The target is glucose-6-phosphate 1-epimerase from Pseudomonadota.

Target sequence: MENITFGQLPAIRITAPDGASAVVTLYGGHLVSWHGADGGERMFLSTRSALDGSRAIRGGVPVIFPQFAERGDGMRHGFARVSSWRLEAHGIEGDAAWAEFGLTDADLAPATAAAWPHRFALALRVTVRANQLEMAFSVRNTGDAPFPFAAALHTYHLVPHLADVRIEGLEAGTLSIADKLDVVYENVGDGITLGTWARVLTLEQEGFRDAVVWNPGAADTAALADMEDDEYQRFVCIEPAQLTPVELAPGAVWEGRYRVS

Starting nanobody, numbered sequentially along the chain: QVQLQESGGGLVQAGGSLRLSCTTSGFTSYIFAESWFRQAPGEEREFVGAIIEGDGATYYADSVKGRFTISRDNAKNTFYLQMNSLKTEDTAVYYCAALSRGGTPWGQYSYWGQGTQVTVSS

A model of the two together, with the target as the first chain:
């Protein structure tokens, strides 16, 4: 485990015995880089992303909580991705390196806490080994009243080119992307794959009931200040998600996992 | 087991053409794509082009776009690299390779041929 600076952000690098590595910024609990044991970068990060805490990071894996997109009265995609998390623990277990990050209600800016006055503890555990990434996200209700939430891991998968993408396991047949795509798949099962000429990834999710496939396309990318006009061609988002709000009872814990192999 | 064998390499004049063949055996539903790579002396191996199983889509490195074409003959279990308008900088050992779809831990190019030399003289 290594404390580093990523742009201007405090970050944690973990490295497995075989050389697999991940970088997570404390800002947002945000995975910004994942290298398999082969050394190749697996996460897309925009060259125009702010890396100073002034805005949400464009790329990697933003943690979405407690609101997905505009589905609620709060901040778009929630506050987790724009809050400062703490490193809680880290280690090496066999061939794996892992780190766990936490965020609680006490960590929120006063205005954010006032707008969403629930007591909670989030944990994100990032584990790397060989050519596998696992992200385990949990939500604990530490208060005395139930609260609803939605969640997602907004994963920006780096690809050689959008036109190379072949996604299987979400619908009958193979999904290809020409330009803009924004689709929700409810109640997804196992066996999702993301294929390109460079690699084929197996995507597994548990606890997250849904998956979102997103790419802004040429026109929407041109309107984004935090993305170069042609960068939409270098990624596809495949996001394990819990879009139907979970009603979390006091003392209860919800957990979602995403494994990319 | 999945096996690949290149053939068709040799010496060719600049501006000329050459067709490489890759004969395959043991291909299964796990194979997602077939590709050509090349390596010049003292350089890193570089991607040349790929063809996707299933839909037959092809992809090329910028350095060879418009000059090289990948095709496949399933009846002969062979895929090809047609190289036209050859340049001296195309001189390299050419390798064919296959990318696993899944069911392996990596989903990466796990199967490689032995290589065939292509030399382009001025």
């Amino acid at each position: 485990m290594e404390n580093i600076t990523f742009g201007q952000l405090p970050a944690i690098r973990i490295t497995a015995p075989d050389g697999a590595s991940a970088v997570v910024t404390l800002y947002g609990g945000h995975l910004v880089s994942w290298h398999g044991a082969d050394g190749g970068e697996r996460m897309f990060l925009s060259t125009r992303s702010a890396l100073d805490g002034s805005r949400a990071i464009r790329g990697g894996v933003p943690v979405i909580f407690p609101q997905f997109a505009e589905r609620g009265d709060g901040m778009r995609h929630g506050f987790a991705r724009v809050s400062s998390w703490r490193l809680e623990a880290h280690g090496i277990e066999g061939d794996a390196a892992w780190a766990e990050f936490g965020l609680t209600d006490a960590d929120l800016a006063p205005a954010t806490a006032a707008a969403w006055p629930h007591r909670f503890a989030l944990a994100l555990r990032v584990t790397v080994r060989a050519n596998q990434l696992e992200m385990a996200f949990s939500v604990r209700n530490t208060g005395d009243a139930p609260f609803p939430f939605a969640a997602a891991l907004h994963t920006y998968h780096l690809v050689p080119h959008l036109a190379d993408v072949r996604i299987e396991g979400l619908e009958a047949g193979t999904l290809s992307i020409a330009d803009k795509l924004d689709v929700v798949y409810e109640n997804v099962g196992d066996g999702i794959t993301l294929g390109t000429w460079a690699r084929v990834l197996t995507l597994e999710q548990e606890g997250f009931r849904d998956a979102v496939v997103w790419n802004p396309g040429a026109a929407d990318t041109a309107a984004l200040a935090d993305m170069e006009d042609d960068e939409y061609q270098r990624f596809v988002c495949i996001e394990p998600a819990q879009l139907t709000p979970v009603e979390l009872a006091p003392g209860a814990v919800w957990e979602g996992r995403y494994r990319v192999s | 087991q999945v096996q690949l064998q290149e053939s068709g390499g040799g010496l060719v004049q600049a501006g000329g053409s050459l067709r490489l063949s890759c004969t395959t055996s043991g291909f299964t539903s796990y194979i997602f794509a077939e590709s050509w790579f090349r390596q010049a002396p003292g350089e890193e191996r570089e991607f040349v082009g790929a063809i996707i199983e299933g839909d037959g889509a092809t992809y090329y490195a910028d350095s060879v776009k418009g000059r090289f074409t990948i095709s496949r003959d399933n009846a002969k279990n062979t895929f090809y690299l047609q190289m036209n308008s050859l340049k001296t900088e195309d001189t390299a050992v050419y390798y064919c390779a296959a990318l696993s779809r899944g069911g392996t831990p990596w989903g990466q190019y796990s199967y490689w041929g032995q290589g065939t030399q292509v030399t382009v003289s001025s």

None of these binders has been made or tested, so all structures and binding effects are predictions.

Binder I52, in CDR2, rests against target W197. Is the I52Y mutant likely to gain or lose affinity? Likely to gain a great deal. The tyrosine lies against target R166 and T196 and hydrogen-bonds to D164 and the W197 backbone. Its broad ring and hydroxyl probably outweigh the contacts lost by binder F32, A50 and Y59. This mutant becomes the parent sequence, the basis for the next comparison.

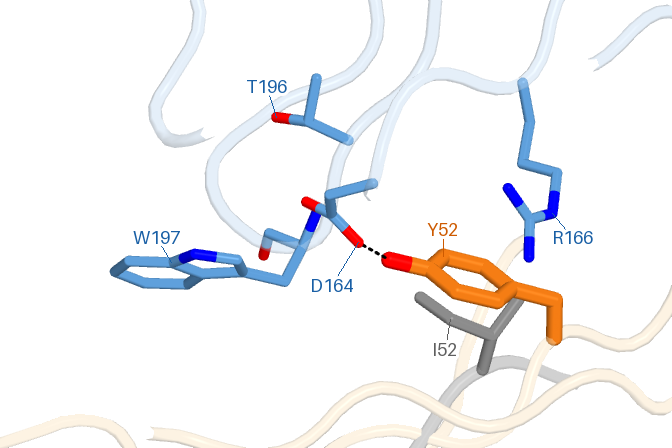
I52Y beside target D164, R166, T196 and W197, with the old side chain gray, the new one orange and target residues blue. Here and below, any dashes link polar atoms that lie close in one sampled model; some don't hold up in repeat predictions, and the text doesn't count them.

In CDR3, binder L99 touches target R199 and V200. Does L99W strengthen or weaken the complex? It is predicted to weaken it greatly. The mutant cannot be placed reliably on the target, perhaps because tryptophan is too bulky for this spot. L99 stays.

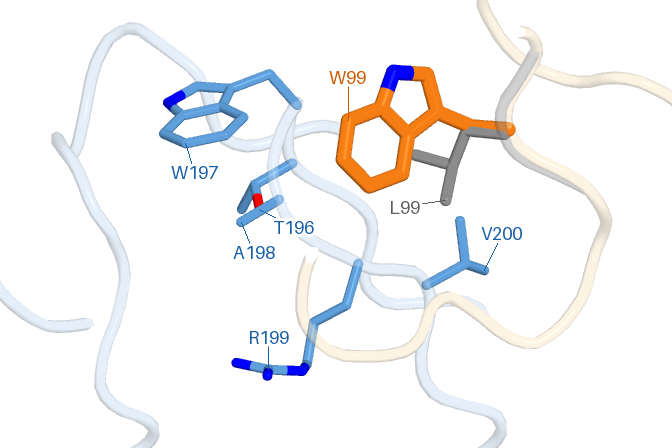
L99W laid onto the parent pose, with target T196, W197, A198, R199 and V200.

Binder Y59 contacts target A163, D164 and W197, while binder W106 contacts target A130 and N131. What, is the predicted effect of Y59F/W106S on binding? Improvement. F59 sits against target D164 and R166, S106 only grazes N131, and binder Y52 switches its hydrogen bonds to target E168 and T174. The Y59 hydroxyl and W106 ring seem dispensable, though neither replacement can be credited alone. Both enter the parent sequence.

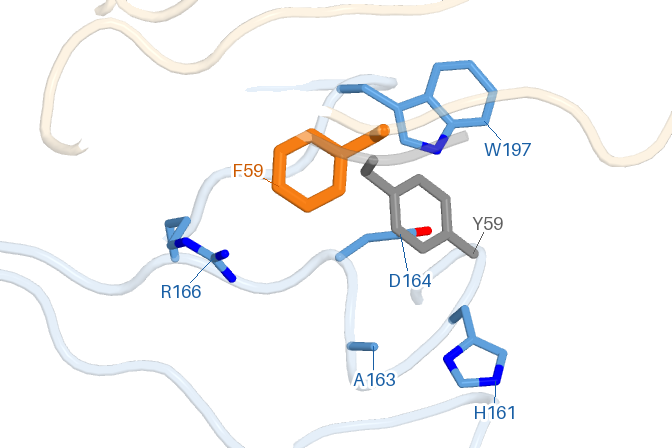
Y59F with target H161, A163, D164, R166 and W197.

Besides those hydrogen bonds, binder Y52 now leans on target R166 and T174. Should Y52Q be expected to raise or lower affinity? To lower it sharply. Glutamine hydrogen-bonds to target D164 and R166, which suggests that polar contacts cannot make up for the aromatic ring. Y52 is kept.

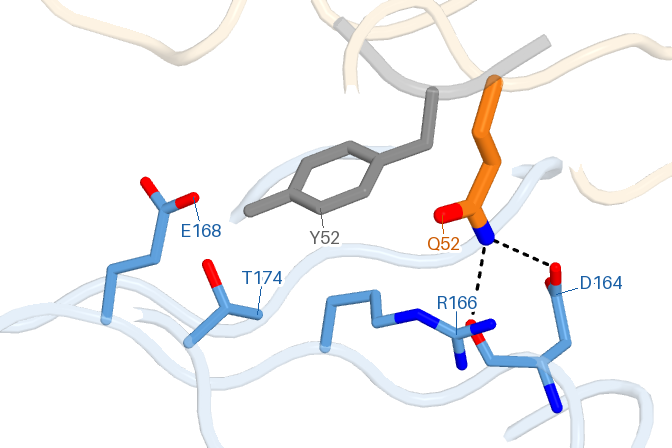
Y52Q with target D164, R166, E168 and T174.

Binder D55, in CDR2, forms a salt bridge with target R166. Does D55Y make the modelled complex stronger or weaker? Much weaker. No dependable binding arrangement emerges, plausibly because a large neutral ring replaces the charge that pairs with arginine. The parent sequence retains D55.

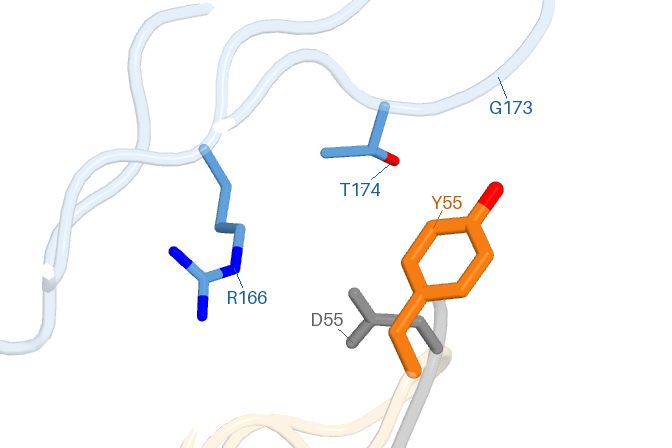
D55Y with target R166, G173 and T174.

In CDR3, binder G107 hydrogen-bonds to target V200, backbone to backbone, and binder Y109 rests on target W197 and hydrogen-bonds to its backbone. What is the expected binding consequence of G107Y/Y109F? A steep decline. Neither new residue keeps a lasting contact. Losing glycine's flexibility, the tyrosine hydroxyl or both could be responsible, and the pair is dropped.

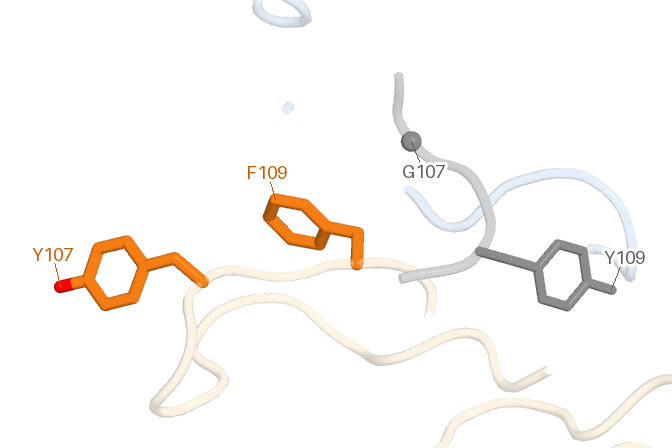
G107Y/Y109F, with the parent binder laid onto the mutant's pose.

Binder P105, also in CDR3, has no persistent contact with the target. Is P105S likely to gain or lose affinity? Likely neither. Serine makes no lasting contact either, so this position probably contributes little. The parent sequence is unchanged.

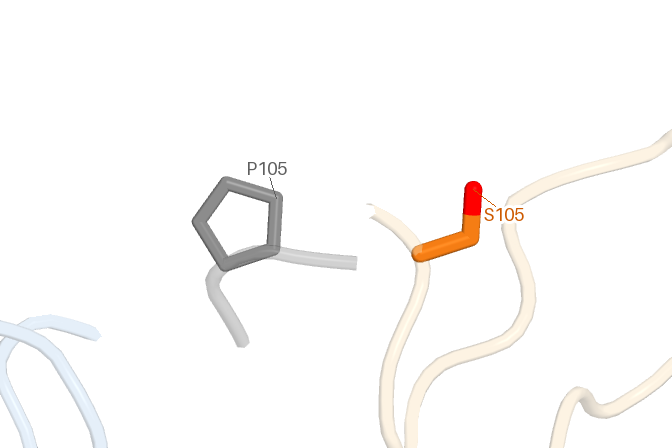
P105S, with the parent binder superposed on the mutant's pose.

Binder L99 lies against target W197 and V200, and binder Y109 holds W197 by packing and a hydrogen bond. Does L99V/Y109F strengthen or weaken the complex? It weakens it greatly in the prediction. Valine keeps leucine's partners, but F109 lets go of W197, and contacts shift around binder Y52. The missing hydroxyl is a plausible cause, although the shorter valine may contribute. Neither replacement is kept.

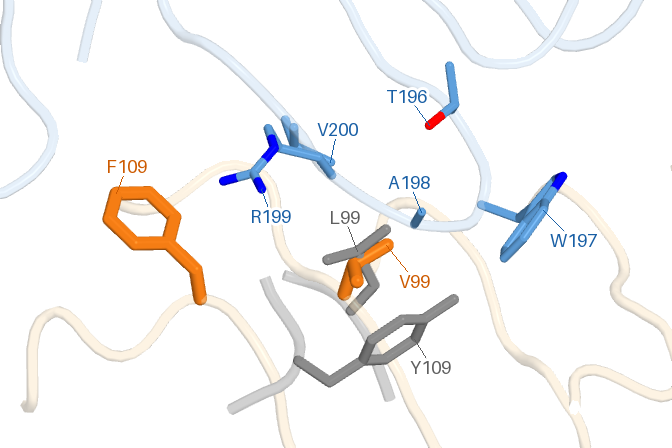
L99V/Y109F with target T196, W197, A198, R199 and V200.

Y109S replaces only that binder tyrosine on target W197. What verdict describes its predicted effect on binding? Decline. Serine makes no stable contact, binder G107 loses its backbone bond to target V200, and binder F32 leaves target T196. The tyrosine may therefore also hold the neighboring loop in place, and it stays.

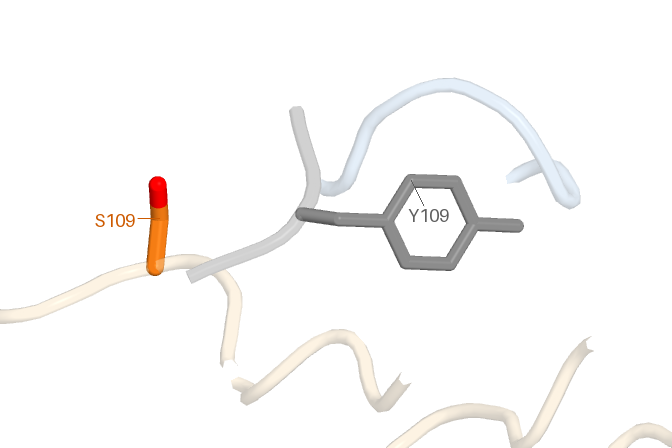
Y109S, with the parent binder laid onto the mutant's pose.

Binder Y52 still touches target R166 and hydrogen-bonds to E168 and T174. Is Y52R likely to gain or lose affinity? Likely to lose a great deal. The mutant's placement is uncertain. Arginine gives up the aromatic ring, as glutamine does, and may also be repelled by target R166. It is set aside.

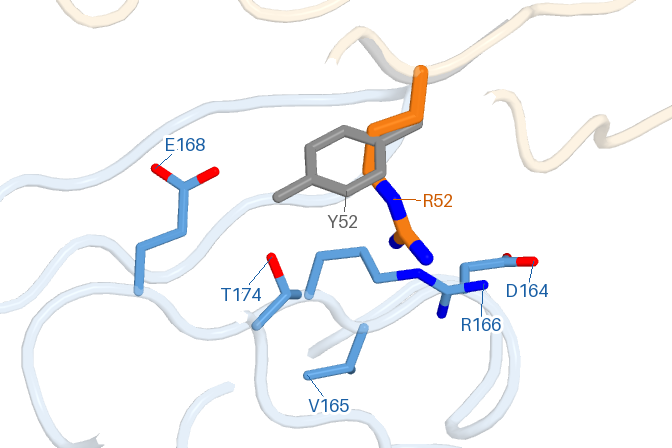
Y52R laid onto the parent pose, with target D164, V165, R166, E168 and T174.

Binder F32, in CDR1, covers target R166, G195, T196 and V200, while binder Y109 engages target W197. Does F32L/Y109I strengthen or weaken the computed complex? It weakens it severely, leaving no trustworthy pose. Aliphatic side chains may fit poorly where the rings sit, but their separate effects are unknown. Both aromatics remain.

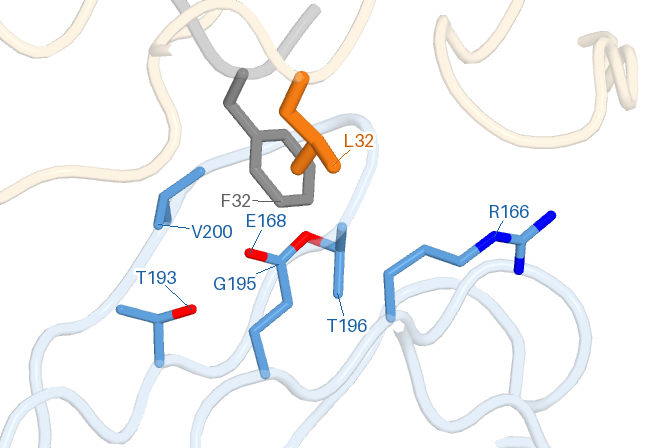
F32L with target R166, E168, T193, G195, T196 and V200.

Binder A57, in CDR2, just brushes target R166. What is the expected binding consequence of A57S? Improvement. Serine hydrogen-bonds to R166, probably helping by offering the arginine a partner with little added bulk. Among other shifts, binder F37 meets target W197, and binder Y52 trades its bonds to target E168 and T174 for one to D164. A57S joins the parent sequence.

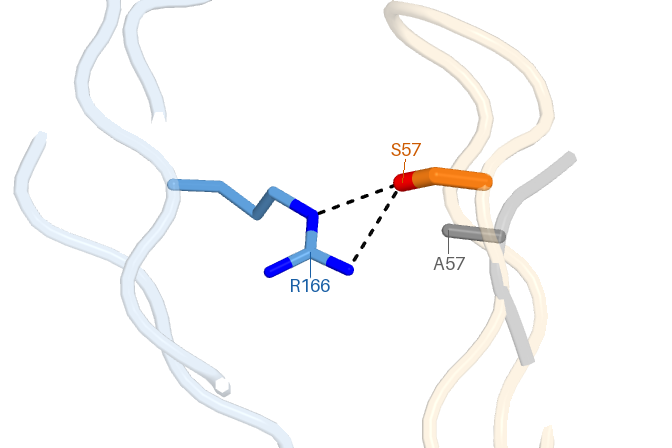
A57S with target R166.

In this parent sequence, binder Y109 still rests on target W197 and bonds to its backbone. Should Y109L be expected to raise or lower affinity? To lower it. Leucine finds no lasting contact, and the bond between binder G107 and target V200 disappears again. Hydrophobicity alone seems insufficient here, and Y109 is retained.

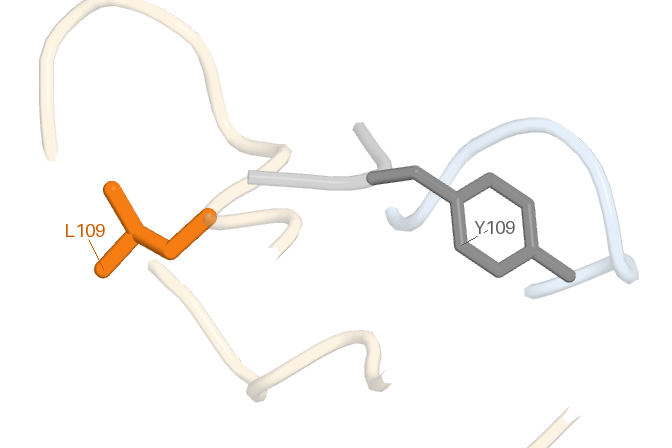
Y109L, with the parent binder superposed on the mutant's pose.

In CDR3, binder S106 skims target V200, and binder S110 has no regular partner. Does S106R/S110G strengthen or weaken the complex? It is predicted to do neither. R106 reaches target S261, apparently to little effect, and G110 remains unengaged. The pair is not carried forward.

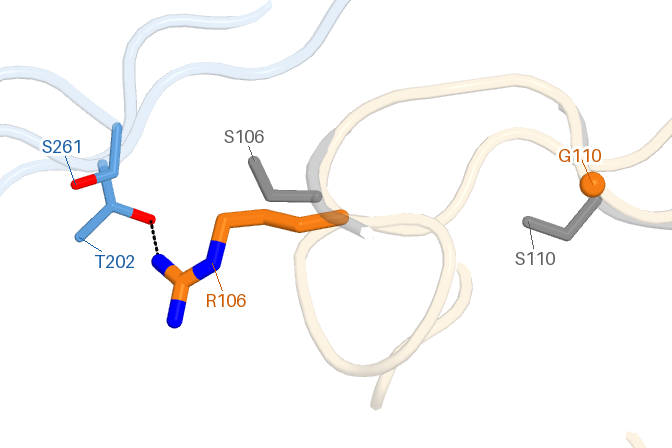
S106R/S110G with target T202 and S261.

The best design overall is I52Y/A57S/Y59F/W106S, which has a confidently modelled interface and is predicted to bind far better than the starting nanobody.

Its sequence is: QVQLQESGGGLVQAGGSLRLSCTTSGFTSYIFAESWFRQAPGEEREFVGAIYEGDGSTFYADSVKGRFTISRDNAKNTFYLQMNSLKTEDTAVYYCAALSRGGTPSGQYSYWGQGTQVTVSS

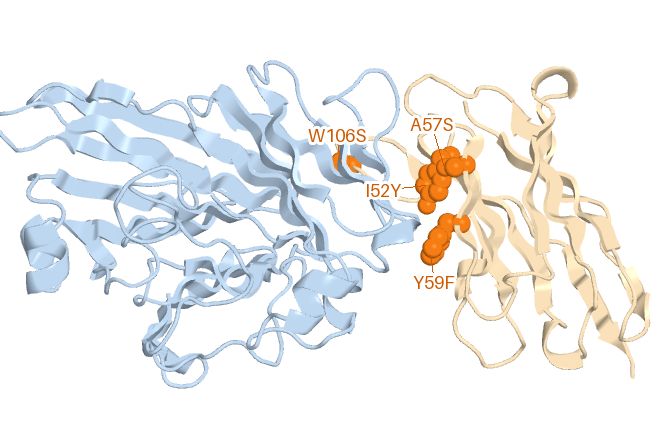
The final complex, with the target pale blue, the binder pale orange and the I52Y/A57S/Y59F/W106S side chains as orange spheres.

The predictions favor a binder that surrounds target W197 with aromatic side chains and offers polar partners to the charged patch of D164, R166 and E168. Binder F37, F47, F59 and Y109 gather around W197. Position 109 does best as tyrosine, whose ring and hydroxyl can supply packing and a backbone hydrogen bond together. Nearby, the binder's aromatic F32 and medium-sized L99 cover target V200, while G107 pairs with its backbone.

At the charged patch, the favored binder has tyrosine at 52, a small hydroxyl-bearing serine at 57 and aspartate at 55, although D55 ends up against target T174 rather than paired with R166. Binder R101, never varied, forms a salt bridge with target E168. Binder positions 105, 106 and 110 appear tolerant. The predictions argue against bulky rings at 55 or 99, against giving up tyrosine at 52 or 109, and, less certainly because they change only alongside Y109, against replacing F32 or G107.